Residue replacements in a minibinder against a bacterial YbhB/YbcL family protein

A loop methionine, flanked by proline and glycine, is the most distinctive residue of the site on this bacterial YbhB/YbcL family Raf kinase inhibitor-like protein. The structures and outcomes described here come from computation and remain untested by experiment.

Target sequence: MLVVAAQGLLIGALARADSDFRLTSPAFNPGAPIPTNFSCTAGDHSPALAWSGAPAGTKSFALIVEDPDAPMGTFVHWVVFNLPAGASGIATDAPKTPRLADGATQGSNGMGAIGYKGPCPPPGKTHHYHFELFALDTTLEVPPAVDAASLRAAMQNHVKASAELVGTFER

Starting binder, 82 residues: MARFSRRVRRYARKLLDILKELRRVAKTRGNREVYKELLEEFDRNFKKLKDELKKDDDVSEDDKKKLLKILRRAGYELIEKF

Here is the predicted structure of the unmutated complex.
Amino acid sequence: MLVVAAQGLLIGALARADSDFRLTSPAFNPGAPIPTNFSCTAGDHSPALAWSGAPAGTKSFALIVEDPDAPMGTFVHWVVFNLPAGASGIATDAPKTPRLADGATQGSNGMGAIGYKGPCPPPGKTHHYHFELFALDTTLEVPPAVDAASLRAAMQNHVKASAELVGTFER
Amino acid sequence: MARFSRRVRRYARKLLDILKELRRVAKTRGNREVYKELLEEFDRNFKKLKDELKKDDDVSEDDKKKLLKILRRAGYELIEKF
């Protein structure tokens, strides 16, 4: 009886530790509007991101930003992978290049271009932009310009934890 | 390129016609209601195109993805310009 209770408590503690993986942005609060500076109306500058609480054994991070509210199906706004295990964020206005200064690689967005594409919803409807961060147990050997679907396939069975930040935009 | 079915080609032509009209309305900038109706019509026909492509076993998955990608990107380019 005591041994079973101790095992249950230990399992519960590990689950809580995994839920401590958090993604934030200094540019907007969760559920709040993404400032227009980071949208298609002001030059598609990426917002800064910050995270903490990655599980032990994390070897890299991947980021996928998507709008499931887009007409014609989910639109992919940003794909980043092989962010270093020691990384705790991405600075504002990441360059639109296949490689970032920290060694991370960028994939293709929904327009087929490298890097961040800002919110650009049709006028009159609020869309939700999901910034999804994955802590991985490996680095990934995929080419630059990989699309989100191929990146998700490459991550399969390597995801230790995920964290999500949702922002909104309407124009 | 692979030969798409008659239904797929009909929806693709319809989408191209709507893109032409969206381009015209975007140029005028004045009629948000017509723009909204055209975009909703585009979205409906795009979904029907996707459904017809799922039924087409004679076309590769790569060619299906390429067609949808081209049309989706064309639609998003016009959304951005509005």

That methionine is the target's Met72, in a site made mostly of loops. The binder's second helix meets target Pro71, Met72, Pro122 and Pro123. Its third helix also lies against Met72 and extends to target Phe75, Met111, Lys117, Cys120 and Arg171. Each candidate carries one or more replacements in the binder and is compared with the best design so far, initially the starting binder.

1. Binding with R72L, R73N and Y76N is predicted to worsen sharply. Originally, binder Arg72 rests on target Met72, Arg73 hydrogen-bonds to the target's Gly110 backbone, and Tyr76 lies against target Ala70, Pro71, Met72, Phe75 and Met111. The candidate cannot be placed reliably. Shortening all three side chains probably removes too much contact, though their separate effects are unknown.

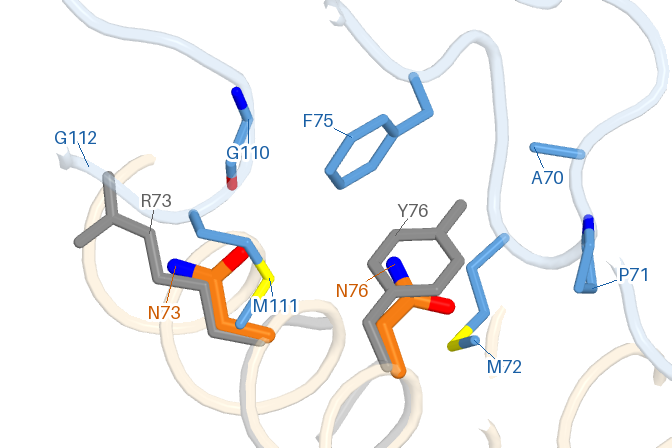
Y76N and R73N, overlaid on the earlier design's pose near target Met72, Phe75 and Met111, with old side chains gray, new ones orange and target residues blue. Only one of the repeated predictions is pictured each time, with dashes for its possible hydrogen bonds; the text goes by what most predictions agree on, which may be fewer bonds.

2. Here R32F with Y76Q lowers predicted binding greatly. Binder Phe32 touches target Pro123, as the arginine does. Gln76 keeps target Phe75 and Met111 but lets go of Ala70, Pro71 and Met72, and hydrogen-bonds to the Cys120 backbone instead of Pro71 and Gly73. Losing the ring is the likelier cause, although neither replacement is tested alone.

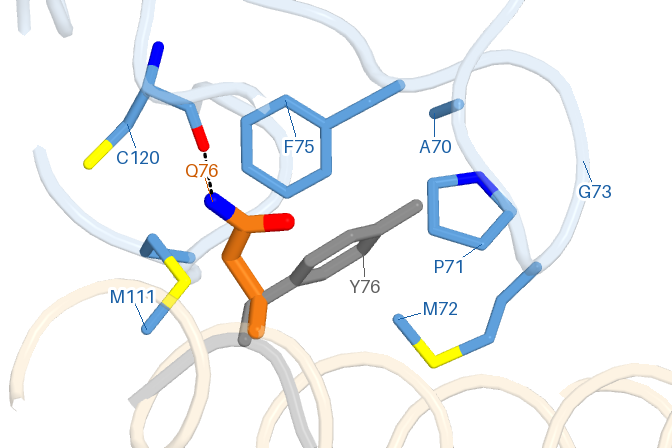
Y76Q with target Pro71, Met72, Phe75, Met111 and Cys120.

3. The complex between the target and the F46I, E80Y variant is modelled as far weaker than that of the best design so far. Binder Phe46 ordinarily lies on target Met72, while Glu80 forms a salt bridge with target Lys117 and touches Cys120. No dependable pose emerges, and either the lost ring or the lost charge could be responsible.

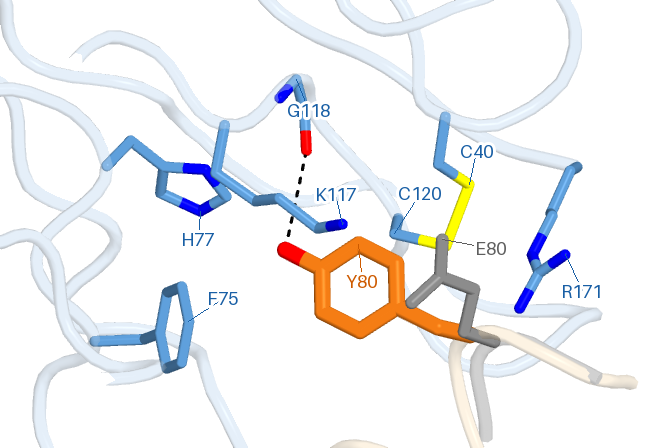
E80Y with target Cys40, Lys117, Cys120 and Arg171.

4. In comparison to the best design so far, the binder carrying R73M shows a loss of predicted affinity. Binder Arg73 hydrogen-bonds to the backbone of target Gly110 and leans on Met111, whereas methionine only grazes both. It appears to give up the polar contact without supplying useful packing in return.

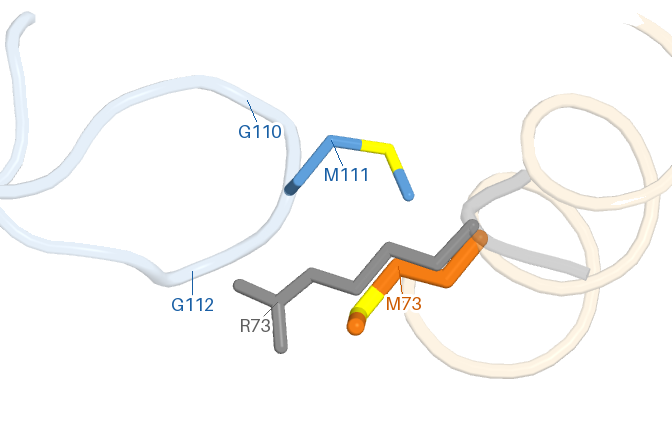
R73M with target Gly110, Met111 and Gly112.

5. Introducing I79E into the binder greatly decreases its predicted affinity. Binder Ile79 sits against target Pro122, with its backbone hydrogen-bonded to target Arg171. With glutamate, the pose becomes uncertain. A carboxylate is probably a poor partner for the nonpolar proline ring, even with an arginine nearby.

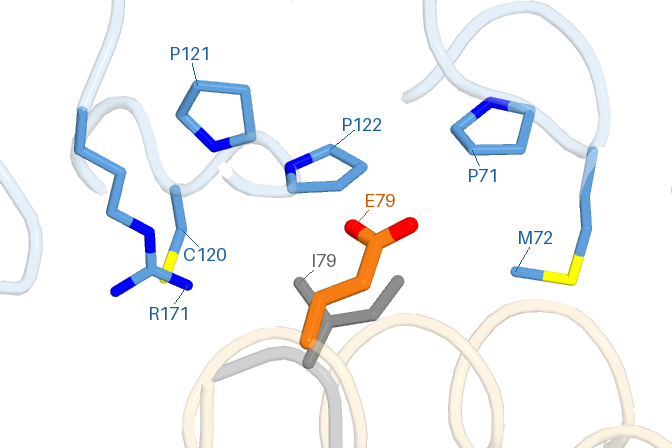
I79E with target Pro71, Pro122 and Arg171.

6. Binding with R73K is predicted to hold. Binder Lys73 stays on target Met111 but lacks the arginine's bond to Gly110, and binder Leu39 gains contact with target Pro71. That hydrogen bond therefore seems dispensable. With no clear gain, the starting binder remains the best design so far.

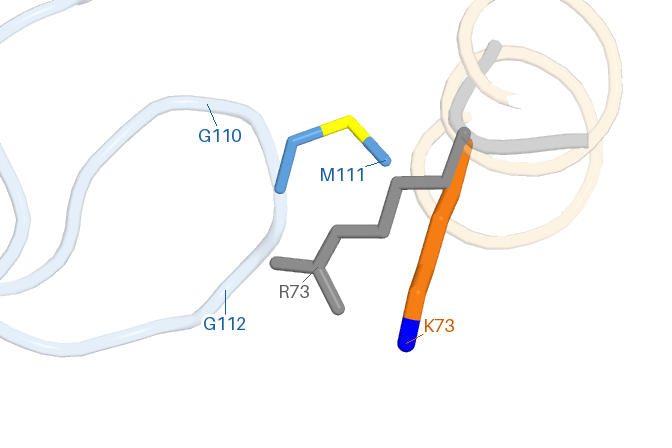
R73K with target Gly110, Met111 and Gly112.

7. Here L39M with R72Q lowers predicted binding. Binder residue 39 shifts from target Pro122 to Pro71. Gln72 trades packing on target Met72 for hydrogen bonds to the backbone of Met72 and Thr74, and binder Lys69 gains a salt bridge with target Asp147. However, binder Tyr76 loses its contact with target Met72 and its bonds to Pro71 and Gly73, which may outweigh the additions.

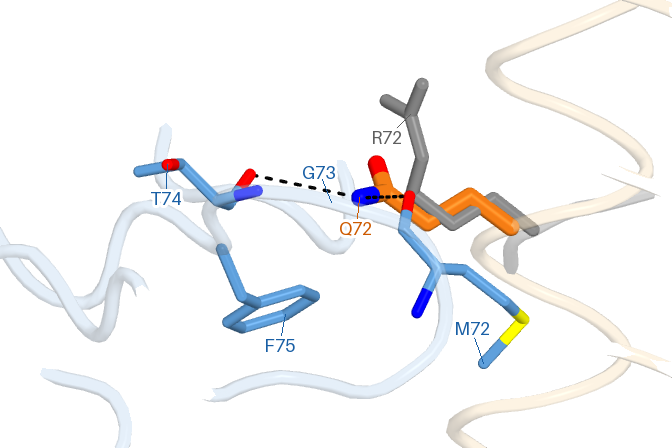
R72Q with target Met72, Gly73, Thr74 and Phe75.

8. The complex between the target and the R73F variant is expected to be less tight than that of the best design so far. Binder Phe73 touches target Met111 but makes no bond to Gly110, and binder Glu77 loses its own contact with Met111. The bulky ring may keep its neighbour from settling there.

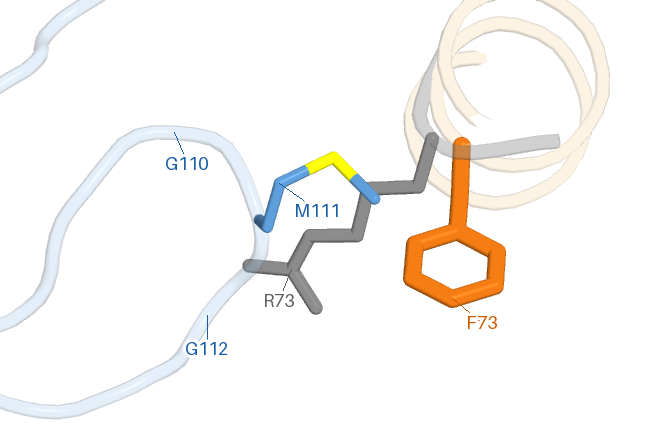
R73F with target Gly110, Met111 and Gly112.

9. Compared with the best design so far, the binder carrying I79W shows a large loss of computed affinity. Tryptophan preserves the contacts with target Pro122 and Arg171, and new packing appears elsewhere, including binder Tyr35 on target Pro123. Yet binder Asp43 loses both target Pro71 and its hydrogen bond to the Met72 backbone, and binder Tyr76 leaves target Ala70. The large indole seems to be accommodated at the expense of the hold on this loop.

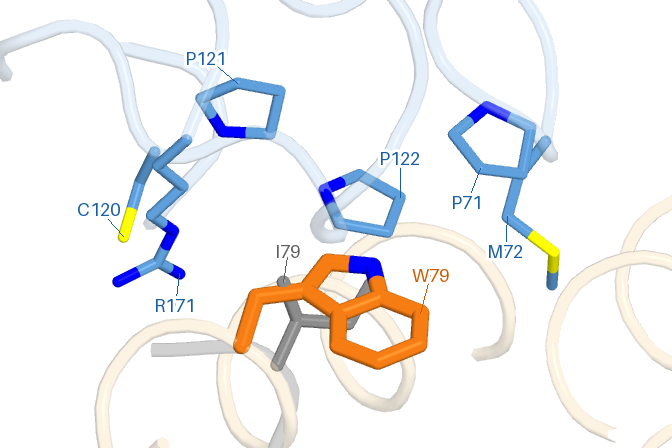
I79W with target Pro71, Met72, Pro122 and Arg171.

10. Introducing F82G into the binder decreases its predicted affinity. Both the terminal phenylalanine and the glycine only brush target Pro123 and Arg171, so local contacts do not explain the result. Farther away, binder Arg73 loses its bond to target Gly110.

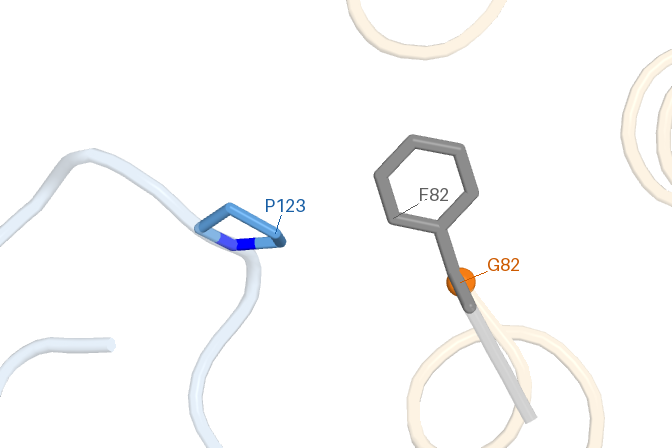
F82G with target Pro123.

11. Binding with K36N, F46Y and Y76H is predicted to improve. Binder Asn36 hydrogen-bonds to the backbone of target Pro123, where lysine has no lasting contact, and Tyr46 keeps a ring on target Met72. His76 gives up target Ala70, Gly73 and Met111 but still packs against Pro71, Met72 and Phe75 and bonds to the Pro71 backbone. Binder Arg72 gains bonds to the backbone of target Gly73 and Thr74. Adding polar contacts while retaining the rings plausibly helps, though no single replacement can be credited. All three are carried forward.

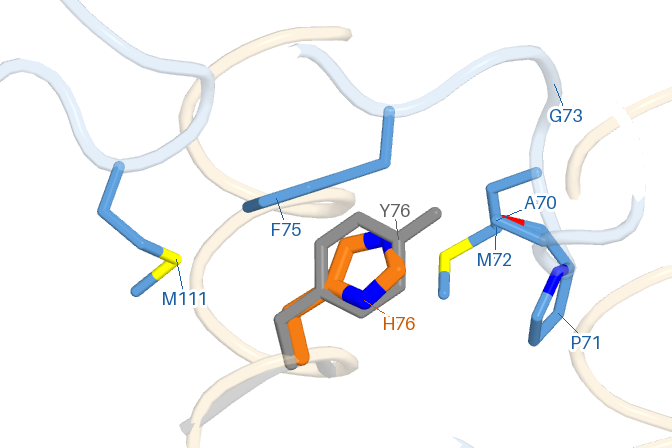
Y76H with target Pro71, Met72, Phe75 and Met111.

12. Here E80D keeps predicted binding steady. Binder Asp80 retains the salt bridge with target Lys117 and the contact with Cys120, while binder His76 picks up target Met111. Either acidic side chain apparently reaches the lysine. The best design so far keeps Glu80.

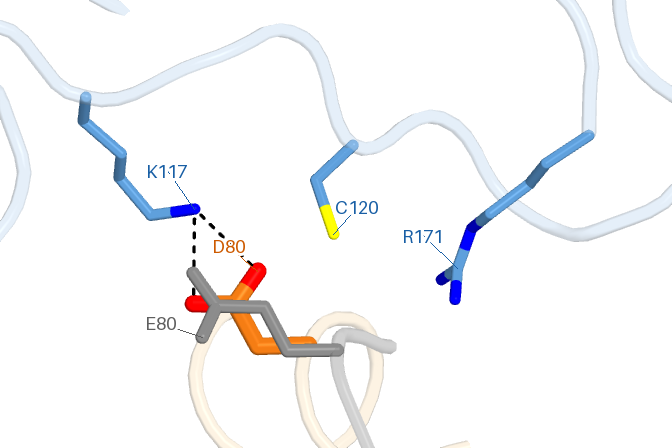
E80D with target Lys117, Cys120 and Arg171.

13. The complex between the target and the R73I variant is predicted to be tighter than that of the best design so far. Binder Ile73 keeps the packing on target Met111 and drops the arginine's hydrogen bond, which by now goes to the Met111 backbone. Binder His76 gains target Met111 and Glu80 gains target Cys40, although Arg72 loses its bond to target Gly73. A compact, branched side chain may let the helix sit more snugly. Shape probably matters beyond hydrophobicity, since methionine and phenylalanine fare worse than arginine in the starting binder. R73I is carried forward.

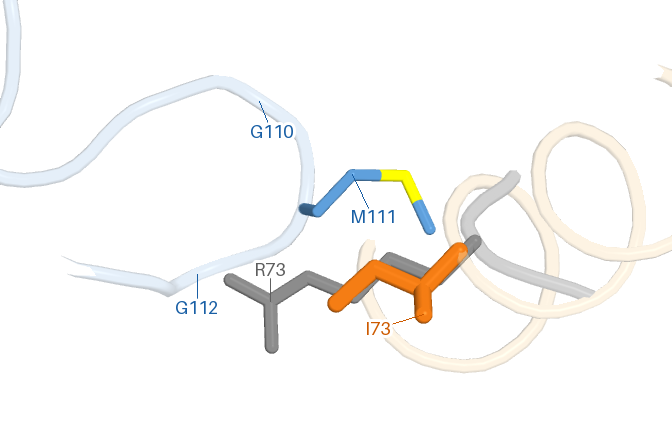
R73I with target Gly110, Met111 and Gly112.

14. Relative to the best design so far, the binder carrying G75W and I79Y shows a large loss of predicted affinity. Binder Gly75 only skims target Met72, and Ile79 now fits against both target Pro71 and Pro122. The candidate has no reliable pose. Large rings a helical turn apart probably crowd this space, in keeping with I79W, though their effects cannot be separated.

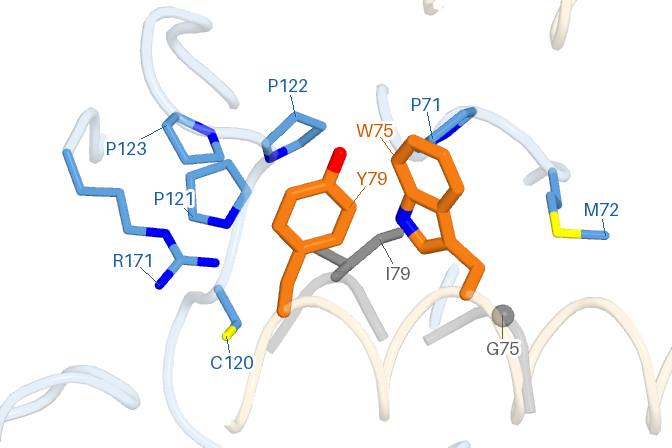
I79Y and G75W with target Pro71, Met72, Pro122 and Arg171.

15. Introducing R72D and E80N into the binder sharply decreases its expected affinity. Aspartate is much shorter than the binder arginine that lies along target Met72, and asparagine cannot reproduce the salt bridge from binder Glu80 to target Lys117. The placement is uncertain, and either change could account for the loss.

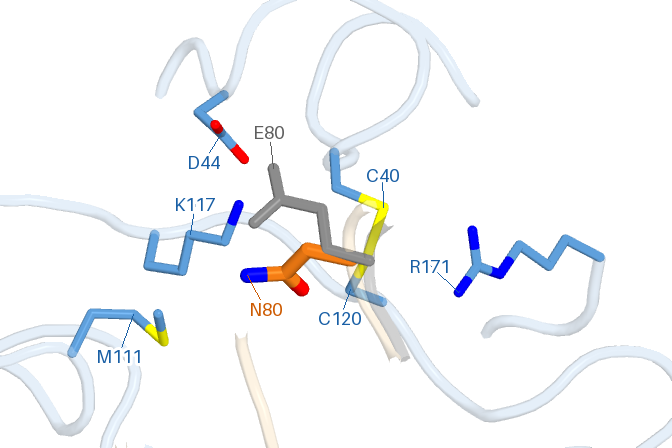
E80N with target Cys40, Asp44, Lys117 and Cys120.

16. Binding with L39S, F42L and I79V is predicted to worsen greatly. Binder Ser39 leaves target Pro122 and scarcely reaches Pro71, while Leu42 stays on target Met72. Val79 keeps its backbone bond to target Arg171 but loses both prolines. Binder His76 also loses target Met72, and Glu80 loses target Cys40. Together, the smaller side chains seem to leave the interface underfilled, even though binder Tyr35 now meets target Pro122.

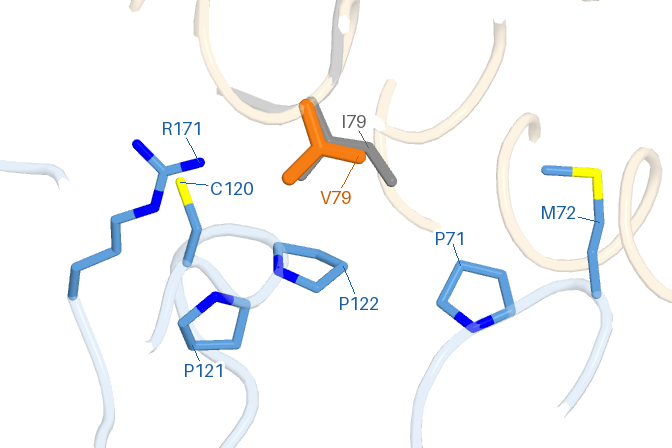
I79V with target Pro71, Pro122 and Arg171.

17. Here F42Y with R72K raises predicted binding. Binder Tyr42 keeps an aromatic ring on target Met72. Lys72 packs on that methionine, as the arginine does, and also hydrogen-bonds to the backbone of target Met72 and Thr74. Glutamine bonds to the same residues in candidate 7 without the packing, so combining the two may be what helps, though the tyrosine could also contribute. Both replacements are carried forward.

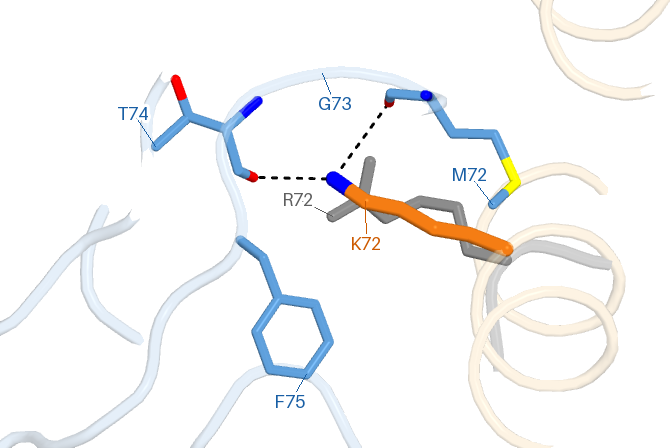
R72K with target Met72, Gly73, Thr74 and Phe75.

18. The complex between the target and the D43E, Y46K, E77N variant is modelled as far weaker than that of the best design so far. Before the change, binder Asp43 touches target Pro71 and bonds to the Met72 backbone, Tyr46 covers target Met72, and Glu77 rests on target Met111. No trustworthy pose is obtained. A longer acid may misplace the hydrogen bond, and lysine puts a charge beside the methionine, but the individual effects are unresolved.

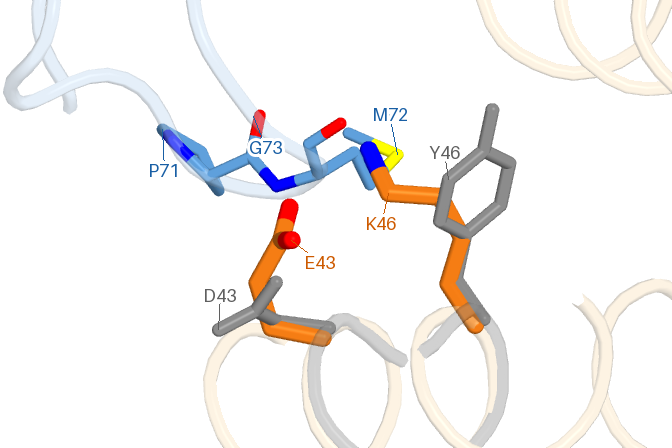
D43E and Y46K, overlaid on the earlier design's pose near target Pro71, Met72 and Gly73.

The best design overall is candidate 17, which carries K36N, F42Y, F46Y, R72K, R73I and Y76H. It is predicted to bind far better than the starting binder, and its interface is modelled with confidence. That model also shows a salt bridge from binder Glu40 to target Lys125, and binder Phe82 resting on target Pro123.

Final sequence: MARFSRRVRRYARKLLDILKELRRVAKTRGNREVYNELLEEYDRNYKKLKDELKKDDDVSEDDKKKLLKILKIAGHELIEKF

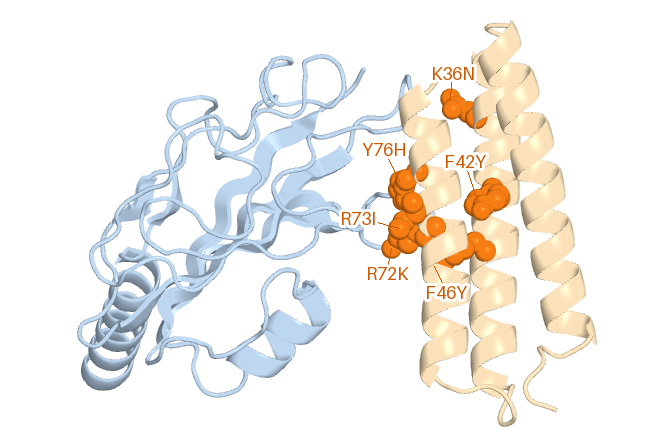
The whole final complex, with the target pale blue, the binder pale orange and side chains that differ from the start as orange spheres.

The predictions favor a binder that surrounds target Met72 with rings and hydrogen-bonds to the backbone of its loop. The best design uses tyrosines at binder positions 42 and 46, histidine at 76, lysine at 72 and aspartate at 43, with Asn36 bonding to the backbone of target Pro123. Most of these arrive in groups or are present from the start, so their individual worth is uncertain.

The firmest preferences are isoleucine at binder position 79, against target Pro71 and Pro122, and isoleucine at 73, against target Met111. Glutamate or aspartate serves at binder position 80, opposite target Lys117. The predictions also favor keeping binder Leu39 and Phe82 beside the target's prolines.

They disfavor glutamate or tryptophan at binder position 79, methionine or phenylalanine at 73, and glycine at 82. Combinations that remove the ring at 46 or 76, remove the charge at 80, or shrink the side chains facing the prolines also fare poorly. New contacts appear to be of little value when they loosen the binder's hold on the target's Met72 loop.